# Shaping a Minibinder for an Acyl Carrier Protein

A serine marks the binding site on this target, an acyl carrier protein from Actinomycetes: it is the conserved residue that carries the phosphopantetheine arm in this family. Around it lie both acidic and hydrophobic side chains, which an 89-residue minibinder meets with two helices and a loop. Every structure and outcome here is computed, and none rests on measurement.

Target sequence: MTTTTVLDELRSMLVQVLDQYGLDDVEITRETSFHDDLGLESIDLVTLGSLLVEHYGEHVNLAAFLAELDIDRVIALTVGDLVDFVIARVA

Starting binder: SPVLERQILEVYYEILKTIVRIQETGKGERELQLIIDEFREHKRRTRKAALAAGRGRRLGSFTDAELREILRVLRQYLAQLEALLRAAQ

In silico complex, binder last:
């Protein structure tokens, strides 16, 4: 499993989340922040967590991971951080 | 205002932690899902309406009156989740 493959899979999941808000042409890179760039919040990360479990399995528990972080780290979360989280759990 | 924006983010964070705690009990999964679905649908409708009215994606694009309304609704959802957690413990 490569970082490029995981990024592409996460990009697809994020498009699903953003589409419900009418955001259909958003550039997503490792540096993209969920809050500042995408306007996503904790409930959106819960939705994303469900997609992650469906795709990678129950050992990829995003919500539990985020609940252990302080709020400032959650606010600053980037797509690259999520790529790294997934790789660490599926490797 | 930055103060209202921070308060909203703090409630979102508490909602996340409360959901995780409920999940950890292994109880109330149906009730939890109903609250999450209602919360998600409310955000979907209000965010779509805000974008149609020319608001950006960020909280900073909202007026203080809009931010206070967002905060009030989020506190209602948090209270529902907290009640569910107490019933599940």
């Amino acid at each position: 499993m490569t970082t490029t493959t995981v990024l592409d899979e996460l990009r697809s999941m994020l498009v699903q989340v953003l589409d419900q808000y009418g955001l259909d042409d958003v550039e997503i890179t490792r540096e993209t922040s969920f809050h500042d760039d995408l306007g996503l919040e904790s409930i959106d990360l819960v939705t994303l967590g469900s997609l992650l479990v469906e795709h990678y399995g129950e050992h990829v528990n995003l919500a539990a991971f985020l609940a252990e972080l302080d709020i400032d780290r959650v606010i600053a979360l980037t797509v690259g951080d999520l790529v790294d989280f997934v790789i660490a759990r599926v490797a | 205002s930055p103060v209202l924006e921070r308060q909203i983010l703090e409630v979102y964070y508490e909602i996340l932690k409360t959901i995780v705690r409920i999940q950890e009990t292994g109880k109330g999964e149906r009730e939890l899902q109903l609250i999450i679905d209602e919360f998600r649908e409310h955000k979907r409708r209000t965010r779509k309406a805000a974008l149609a009215a020319g608001r950006g994606r960020r909280l900073g694009s909202f007026t203080d009156a809009e931010l206070r309304e967002i905060l009030r609704v989020l506190r209602q959802y948090l209270a529902q989740l907290e009640a569910l957690l107490r019933a599940a413990q």

The binder's first helix runs past the target's serine, Ser42, and along the surface from Ala63 to Ile75. Its second helix faces target Tyr21, Glu41, Ile43 and Asp44, and the following loop reaches target Leu23. Each design is made from, and compared with, the best one so far, called the incumbent.

## 1. Arg57→Lys

When Arg57→Lys is introduced into the starting binder, predicted binding holds steady. In the binder's loop, arginine rests against target Leu23 and Leu38 and hydrogen-bonds to the backbone of Asp37. Lysine keeps the packing without the hydrogen bond, which suggests that the bond contributes little. The starting binder remains the incumbent.

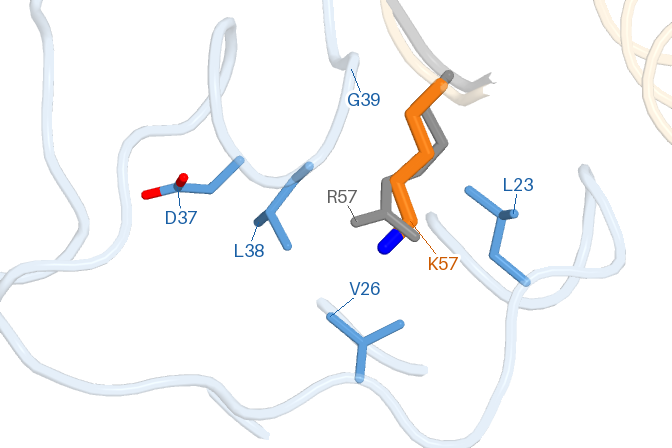
Arg57→Lys near target Leu23, Asp37 and Leu38, with the old side chain in gray, the new one in orange and target residues in blue. In every panel, a dashed line is a polar contact in that particular model; only those that persist from model to model count as bonds in the text.

## 2. Glu10→Leu

With Glu10→Leu in place, the binder is predicted to match the incumbent. Either side chain reaches from the first helix to target Ile71, while binder Tyr12 loses its hydrogen bond to target Glu41 in the new model. Leucine looks the more natural partner for an isoleucine, but it brings no net benefit and is set aside.

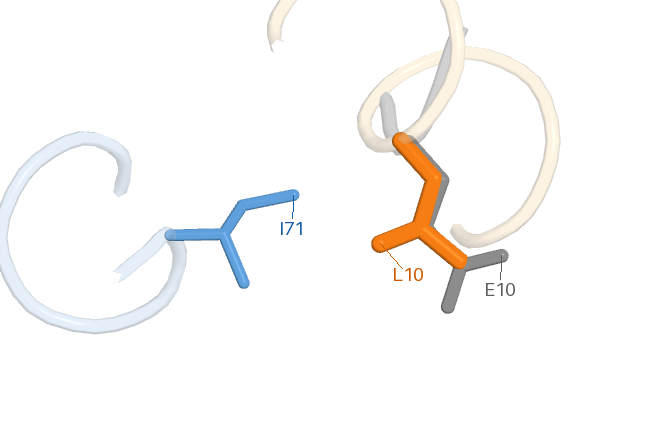
Glu10→Leu beside target Ile71.

## 3. Leu16→Ile and Val20→Ile

The short version for Leu16→Ile with Val20→Ile: likely worse binding. On the first helix, Leu16 lies against target Ala63 and Leu66, and Val20 covers target Ala63, Ala64 and Ala67. Ile16 meets target Ser42 instead, and Ile20 retains only Ala63. Binder Arg47 also parts from target Tyr21.

Both changes preserve hydrophobicity, so shape is the probable difficulty. Their effects cannot be separated, and neither is kept.

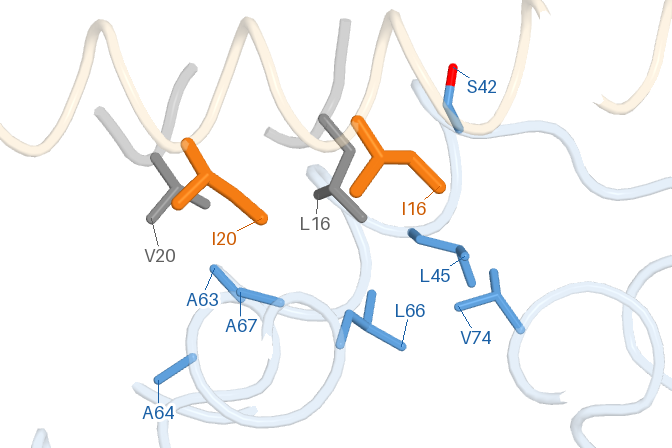
Leu16→Ile and Val20→Ile with target Ser42, Ala63, Ala64, Leu66 and Ala67.

## 4. Arg47→Pro

When Arg47→Pro is introduced into the incumbent, modelled binding declines. From the second helix, arginine leans on target Tyr21 and forms a salt bridge with Glu41, whereas proline makes no lasting contact. Binder Lys48 also loses target Tyr21, and binder Arg57 loses target Leu23 and Asp37, although new contacts appear at target Gln20 and Gly39.

Proline lacks the amide hydrogen that a helix needs, so a distorted backbone may explain this widespread rearrangement. The change is dropped.

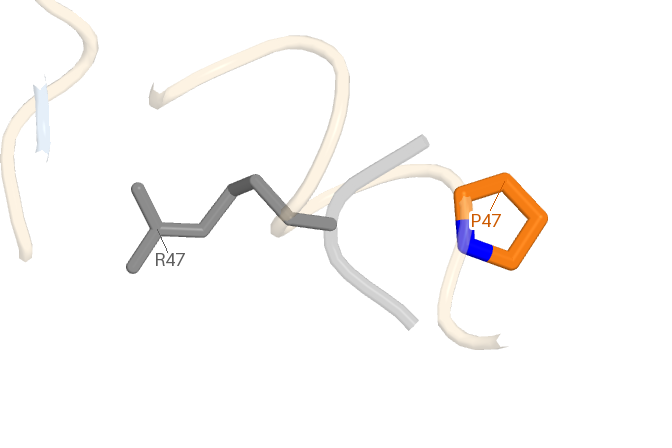
Arg47→Pro, with the old binder superimposed on the new pose and no target residue near enough to draw.

## 5. Phe39→Val

With Phe39→Val in place, the binder is predicted to outperform the incumbent by a wide margin. Both side chains contact target Ile43 from the second helix, and the differences appear on the first. Binder Tyr12 settles against target Ile43, giving up hydrogen bonds with Glu41 and Ser42. Binder Tyr13 gains a hydrogen bond to the backbone of target Ala67 and leaves Asp70, while binder Leu16 reaches target Ser42.

One reading is that the phenyl ring crowds the target's Ile43, and the smaller valine lets the helices seat more comfortably around it. This design becomes the incumbent.

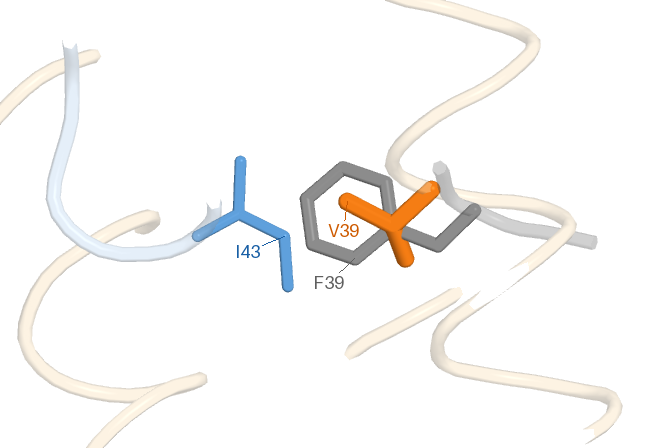
Phe39→Val beside target Ile43.

## 6. Tyr13→His

The short version for Tyr13→His: likely no change in binding. This first-helix tyrosine hydrogen-bonds to the target backbone at Ala67 and Leu69 and lies against Ile71 and Val74. Histidine retains the Leu69 bond and the Ile71 contact, so a smaller polar ring appears sufficient. Tyrosine stays.

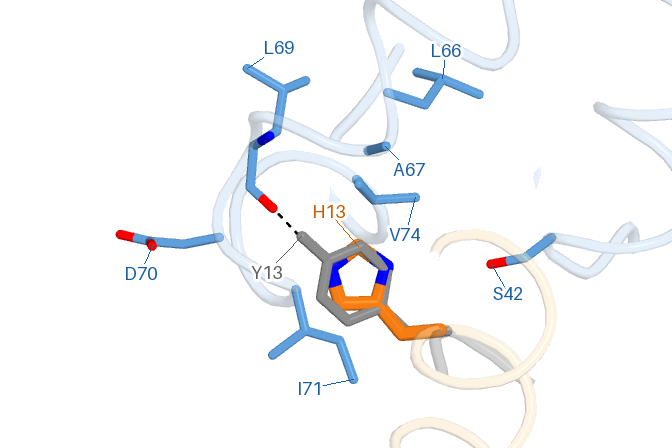
Tyr13→His among target Ala67, Leu69, Ile71 and Val74.

## 7. Ile15→Thr

When Ile15→Thr enters the incumbent, computed binding holds steady. Ile15, on the first helix, only grazes target Ile43, and threonine has no persistent partner. Nearby, binder Tyr12 regains its backbone hydrogen bond with target Ser42, while binder Tyr13 loses its bond to target Ala67. Position 15 seems peripheral, and the change is not retained.

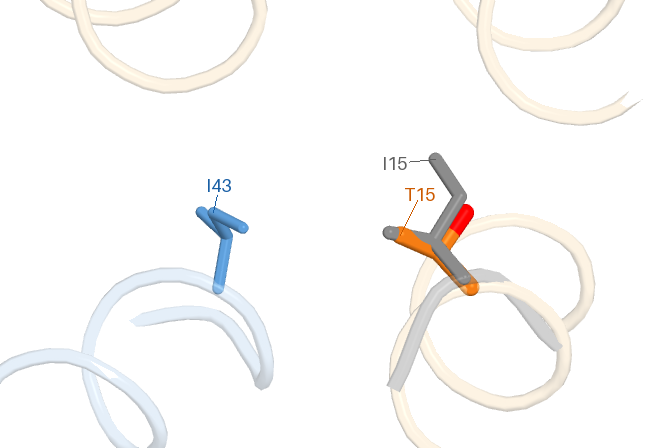
Ile15→Thr near target Ile43.

## 8. Glu10→Met and Ile36→Phe

With Glu10→Met and Ile36→Phe in place, the binder is expected to match the incumbent. Methionine touches target Ile71 as glutamate does. On the second helix, phenylalanine turns a glancing approach to target Ile43 and Val46 into steady packing. Binder Leu9 and Tyr13 add contacts too, but binder Leu16 loses target Ala63. The added contact yields no clear predicted gain, and the incumbent stands.

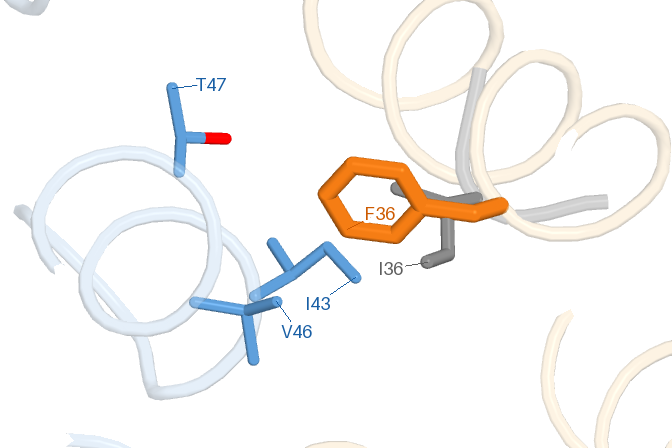
Ile36→Phe with target Ile43, Val46 and Thr47.

## 9. Tyr13→Ile and Leu16→Val

The short version for Tyr13→Ile with Leu16→Val: much worse predicted binding. Ile13 still meets target Ile71 and Val74, but its side chain cannot hydrogen-bond to the backbone at Ala67 and Leu69. The shorter Val16 touches target Ser42 and Val46 and no longer reaches Ala63 or Leu66.

Either loss could be responsible. Design 3 also puts a β-branched residue at position 16 and loses the same leucine contacts, which hints that leucine's reach matters, though neither design isolates it. Both changes are discarded.

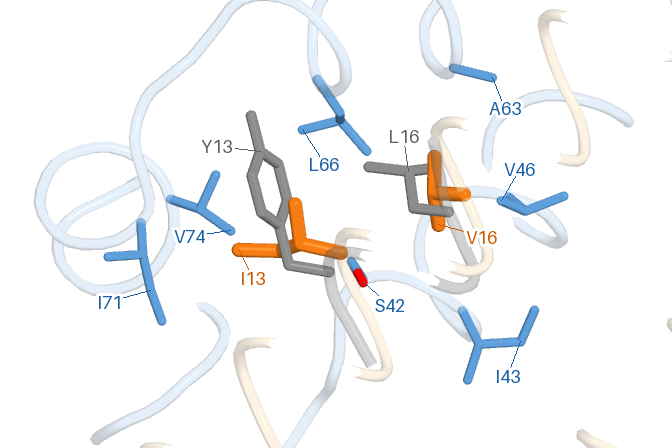
Tyr13→Ile and Leu16→Val with target Ser42, Val46, Ala63, Leu66, Ile71 and Val74.

## 10. Arg57→Lys

When Arg57→Lys is introduced into the incumbent that now carries Val39, predicted binding stays level. Lysine keeps target Leu23 but gives up packing with Leu38 and hydrogen bonds to the backbone of Asp37 and Leu38. As in design 1, the arginine's polar contacts look dispensable. The incumbent is unchanged.

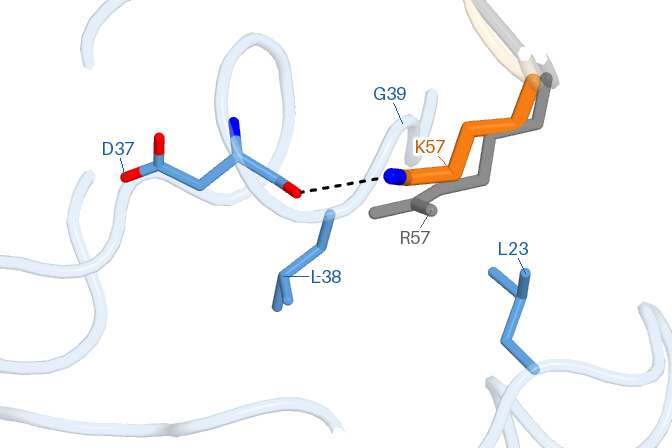
Arg57→Lys near target Leu23, Asp37, Leu38 and Gly39.

## 11. Glu10→Asn

With Glu10→Asn in place, the binder equals the incumbent in predicted binding. Asparagine maintains the contact with target Ile71, and binder Arg40 adds packing against target Thr47. Position 10 apparently needs neither its charge nor its full length. Glutamate remains.

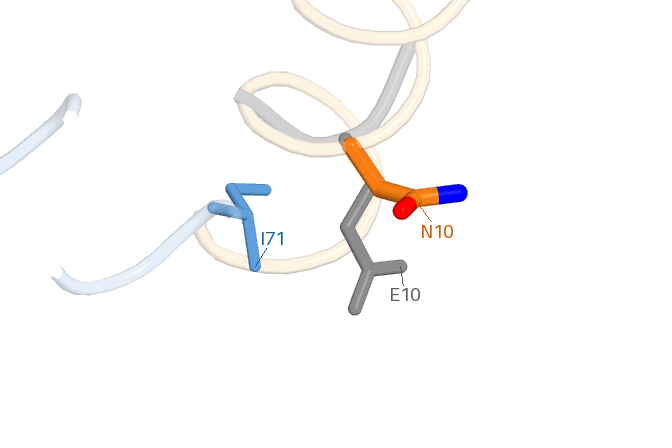
Glu10→Asn beside target Ile71.

## 12. Arg6→Met and Glu10→Trp

The short version for Arg6→Met with Glu10→Trp: likely no change. Near the start of the first helix, position 6 exchanges a salt bridge with target Asp72 for packing against Ile75, while tryptophan inherits the contact with target Ile71. The salt bridge may be worth little, or the new side chains may compensate for its loss. Neither change is carried forward.

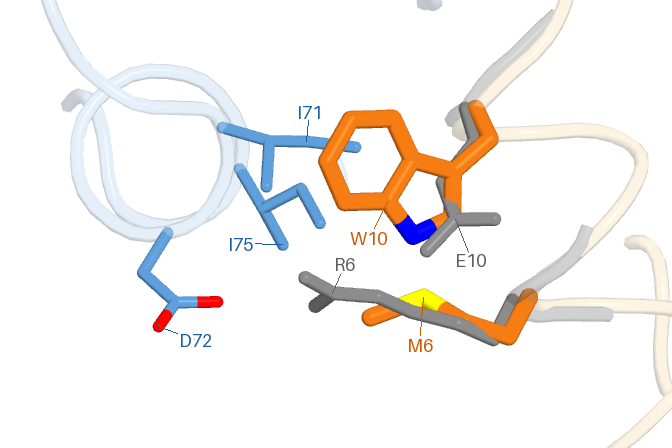
Arg6→Met and Glu10→Trp with target Ile71, Asp72 and Ile75.

## 13. Arg40→Val

When Arg40→Val is introduced into the incumbent, predicted binding improves. This second-helix arginine hydrogen-bonds to target Thr47, whereas valine merely brushes Gln20, Tyr21, Ile43 and Thr47. Binder Tyr12 and Tyr13 also adjust, but they do the same in design 7 without benefit.

The contacts therefore do not explain the gain. Possibly a long, charged side chain costs more to confine and desolvate here than its hydrogen bond repays. This design becomes the incumbent, carrying Val39 and Val40.

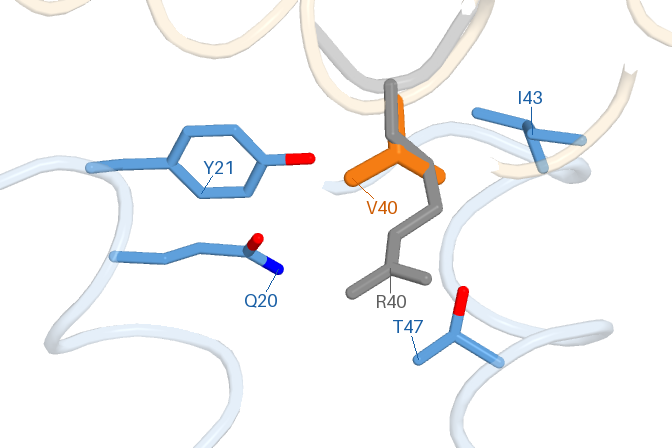
Arg40→Val among target Gln20, Tyr21, Ile43 and Thr47.

## 14. Val39→Phe and Lys43→Tyr

With Val39→Phe and Lys43→Tyr in place, the binder is predicted to underperform the incumbent. Binder Lys43, on the second helix, forms a salt bridge with target Asp44 and a hydrogen bond to the backbone of target Gly39. Tyrosine packs in the same area and hydrogen-bonds to Asp44, but offers no positive charge. Binder Arg47 loses its salt bridge with target Glu41, turning to Tyr21 and Gly39.

Binder Phe39 still touches target Ile43, yet design 5 shows it to be much less favorable than valine. It could account for the decline alone, leaving the tyrosine's effect uncertain. Neither change is kept.

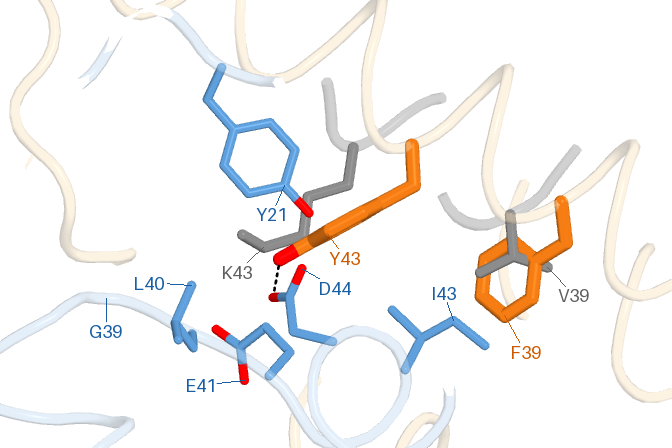
Val39→Phe and Lys43→Tyr with target Tyr21, Gly39, Glu41, Ile43 and Asp44.

## 15. Arg47→Val and Arg57→Pro

The short version for Arg47→Val with Arg57→Pro: likely better binding. Position 47 trades its salt bridge with target Glu41 for packing against Tyr21. In the loop, Pro57 keeps target Leu23 while releasing Leu38 and the backbone of Asp37. Binder Lys43 also loses contact with target Glu41.

Compact nonpolar groups may suit the target's Tyr21 and Leu23, and proline may steady a loop even though it fares poorly in the helix in design 4. The credit cannot be divided, and both changes pass into the new incumbent.

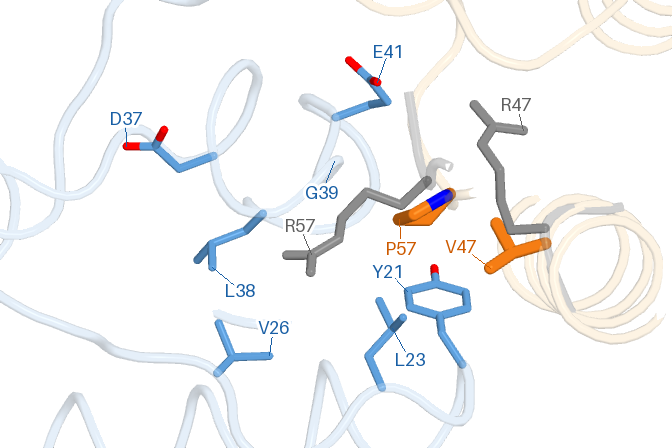
Arg47→Val and Arg57→Pro with target Tyr21, Leu23, Asp37, Leu38 and Glu41.

## 16. Lys48→Leu

When Lys48→Leu is introduced into the incumbent, modelled binding holds steady. Both side chains rest against target Tyr21 from the second helix, suggesting that lysine's hydrocarbon stem already supplies what the ring needs. Lysine stays.

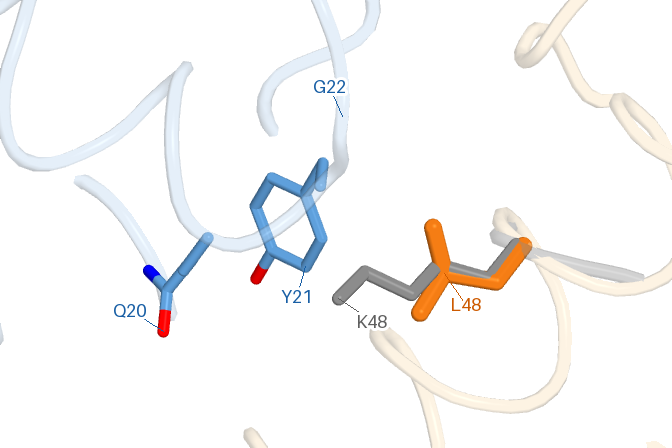
Lys48→Leu near target Gln20, Tyr21 and Gly22.

## What the target asks of a binder

The best binder overall is design 15, which carries Phe39→Val, Arg40→Val, Arg47→Val and Arg57→Pro. It is predicted to bind far better than the starting binder, and its interface is modelled with confidence.

Final binder: SPVLERQILEVYYEILKTIVRIQETGKGERELQLIIDEVVEHKRRTVKAALAAGRGPRLGSFTDAELREILRVLRQYLAQLEALLRAAQ

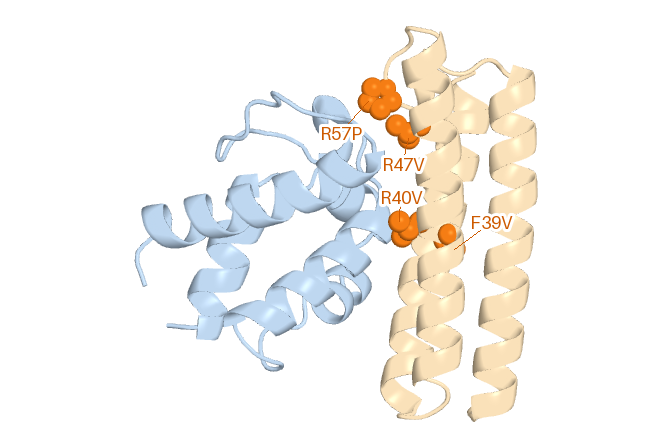
The final complex, with the target in pale blue, the binder in pale orange and side chains that differ from the start as orange spheres.

On the binder's first helix, the predictions favor a hydrogen-bonding ring, tyrosine or histidine, at position 13 to meet the backbone of target Leu69. They also favor keeping Leu16 and Val20 against the target surface from Ala63 to Ala67. Binder Leu9 and Tyr12 contribute contacts but are never varied, while position 10 accepts very different side chains.

On the second helix, the clearest preference is for valine at positions 39 and 40, beside target Ile43. Binder Lys43 pairs with target Asp44, although the value of its charge is not isolated. Further along, binder Val47 and Pro57 are favored together against target Tyr21 and Leu23.

The predictions argue against a bulky ring at binder position 39, arginine at 40 and proline within the helix at 47. Less certainly, they disfavor β-branching at 16 and loss of the polar ring at 13. Although this target is acidic, its modelled preference at several positions is for a compact nonpolar side chain, even at the cost of a hydrogen bond or salt bridge.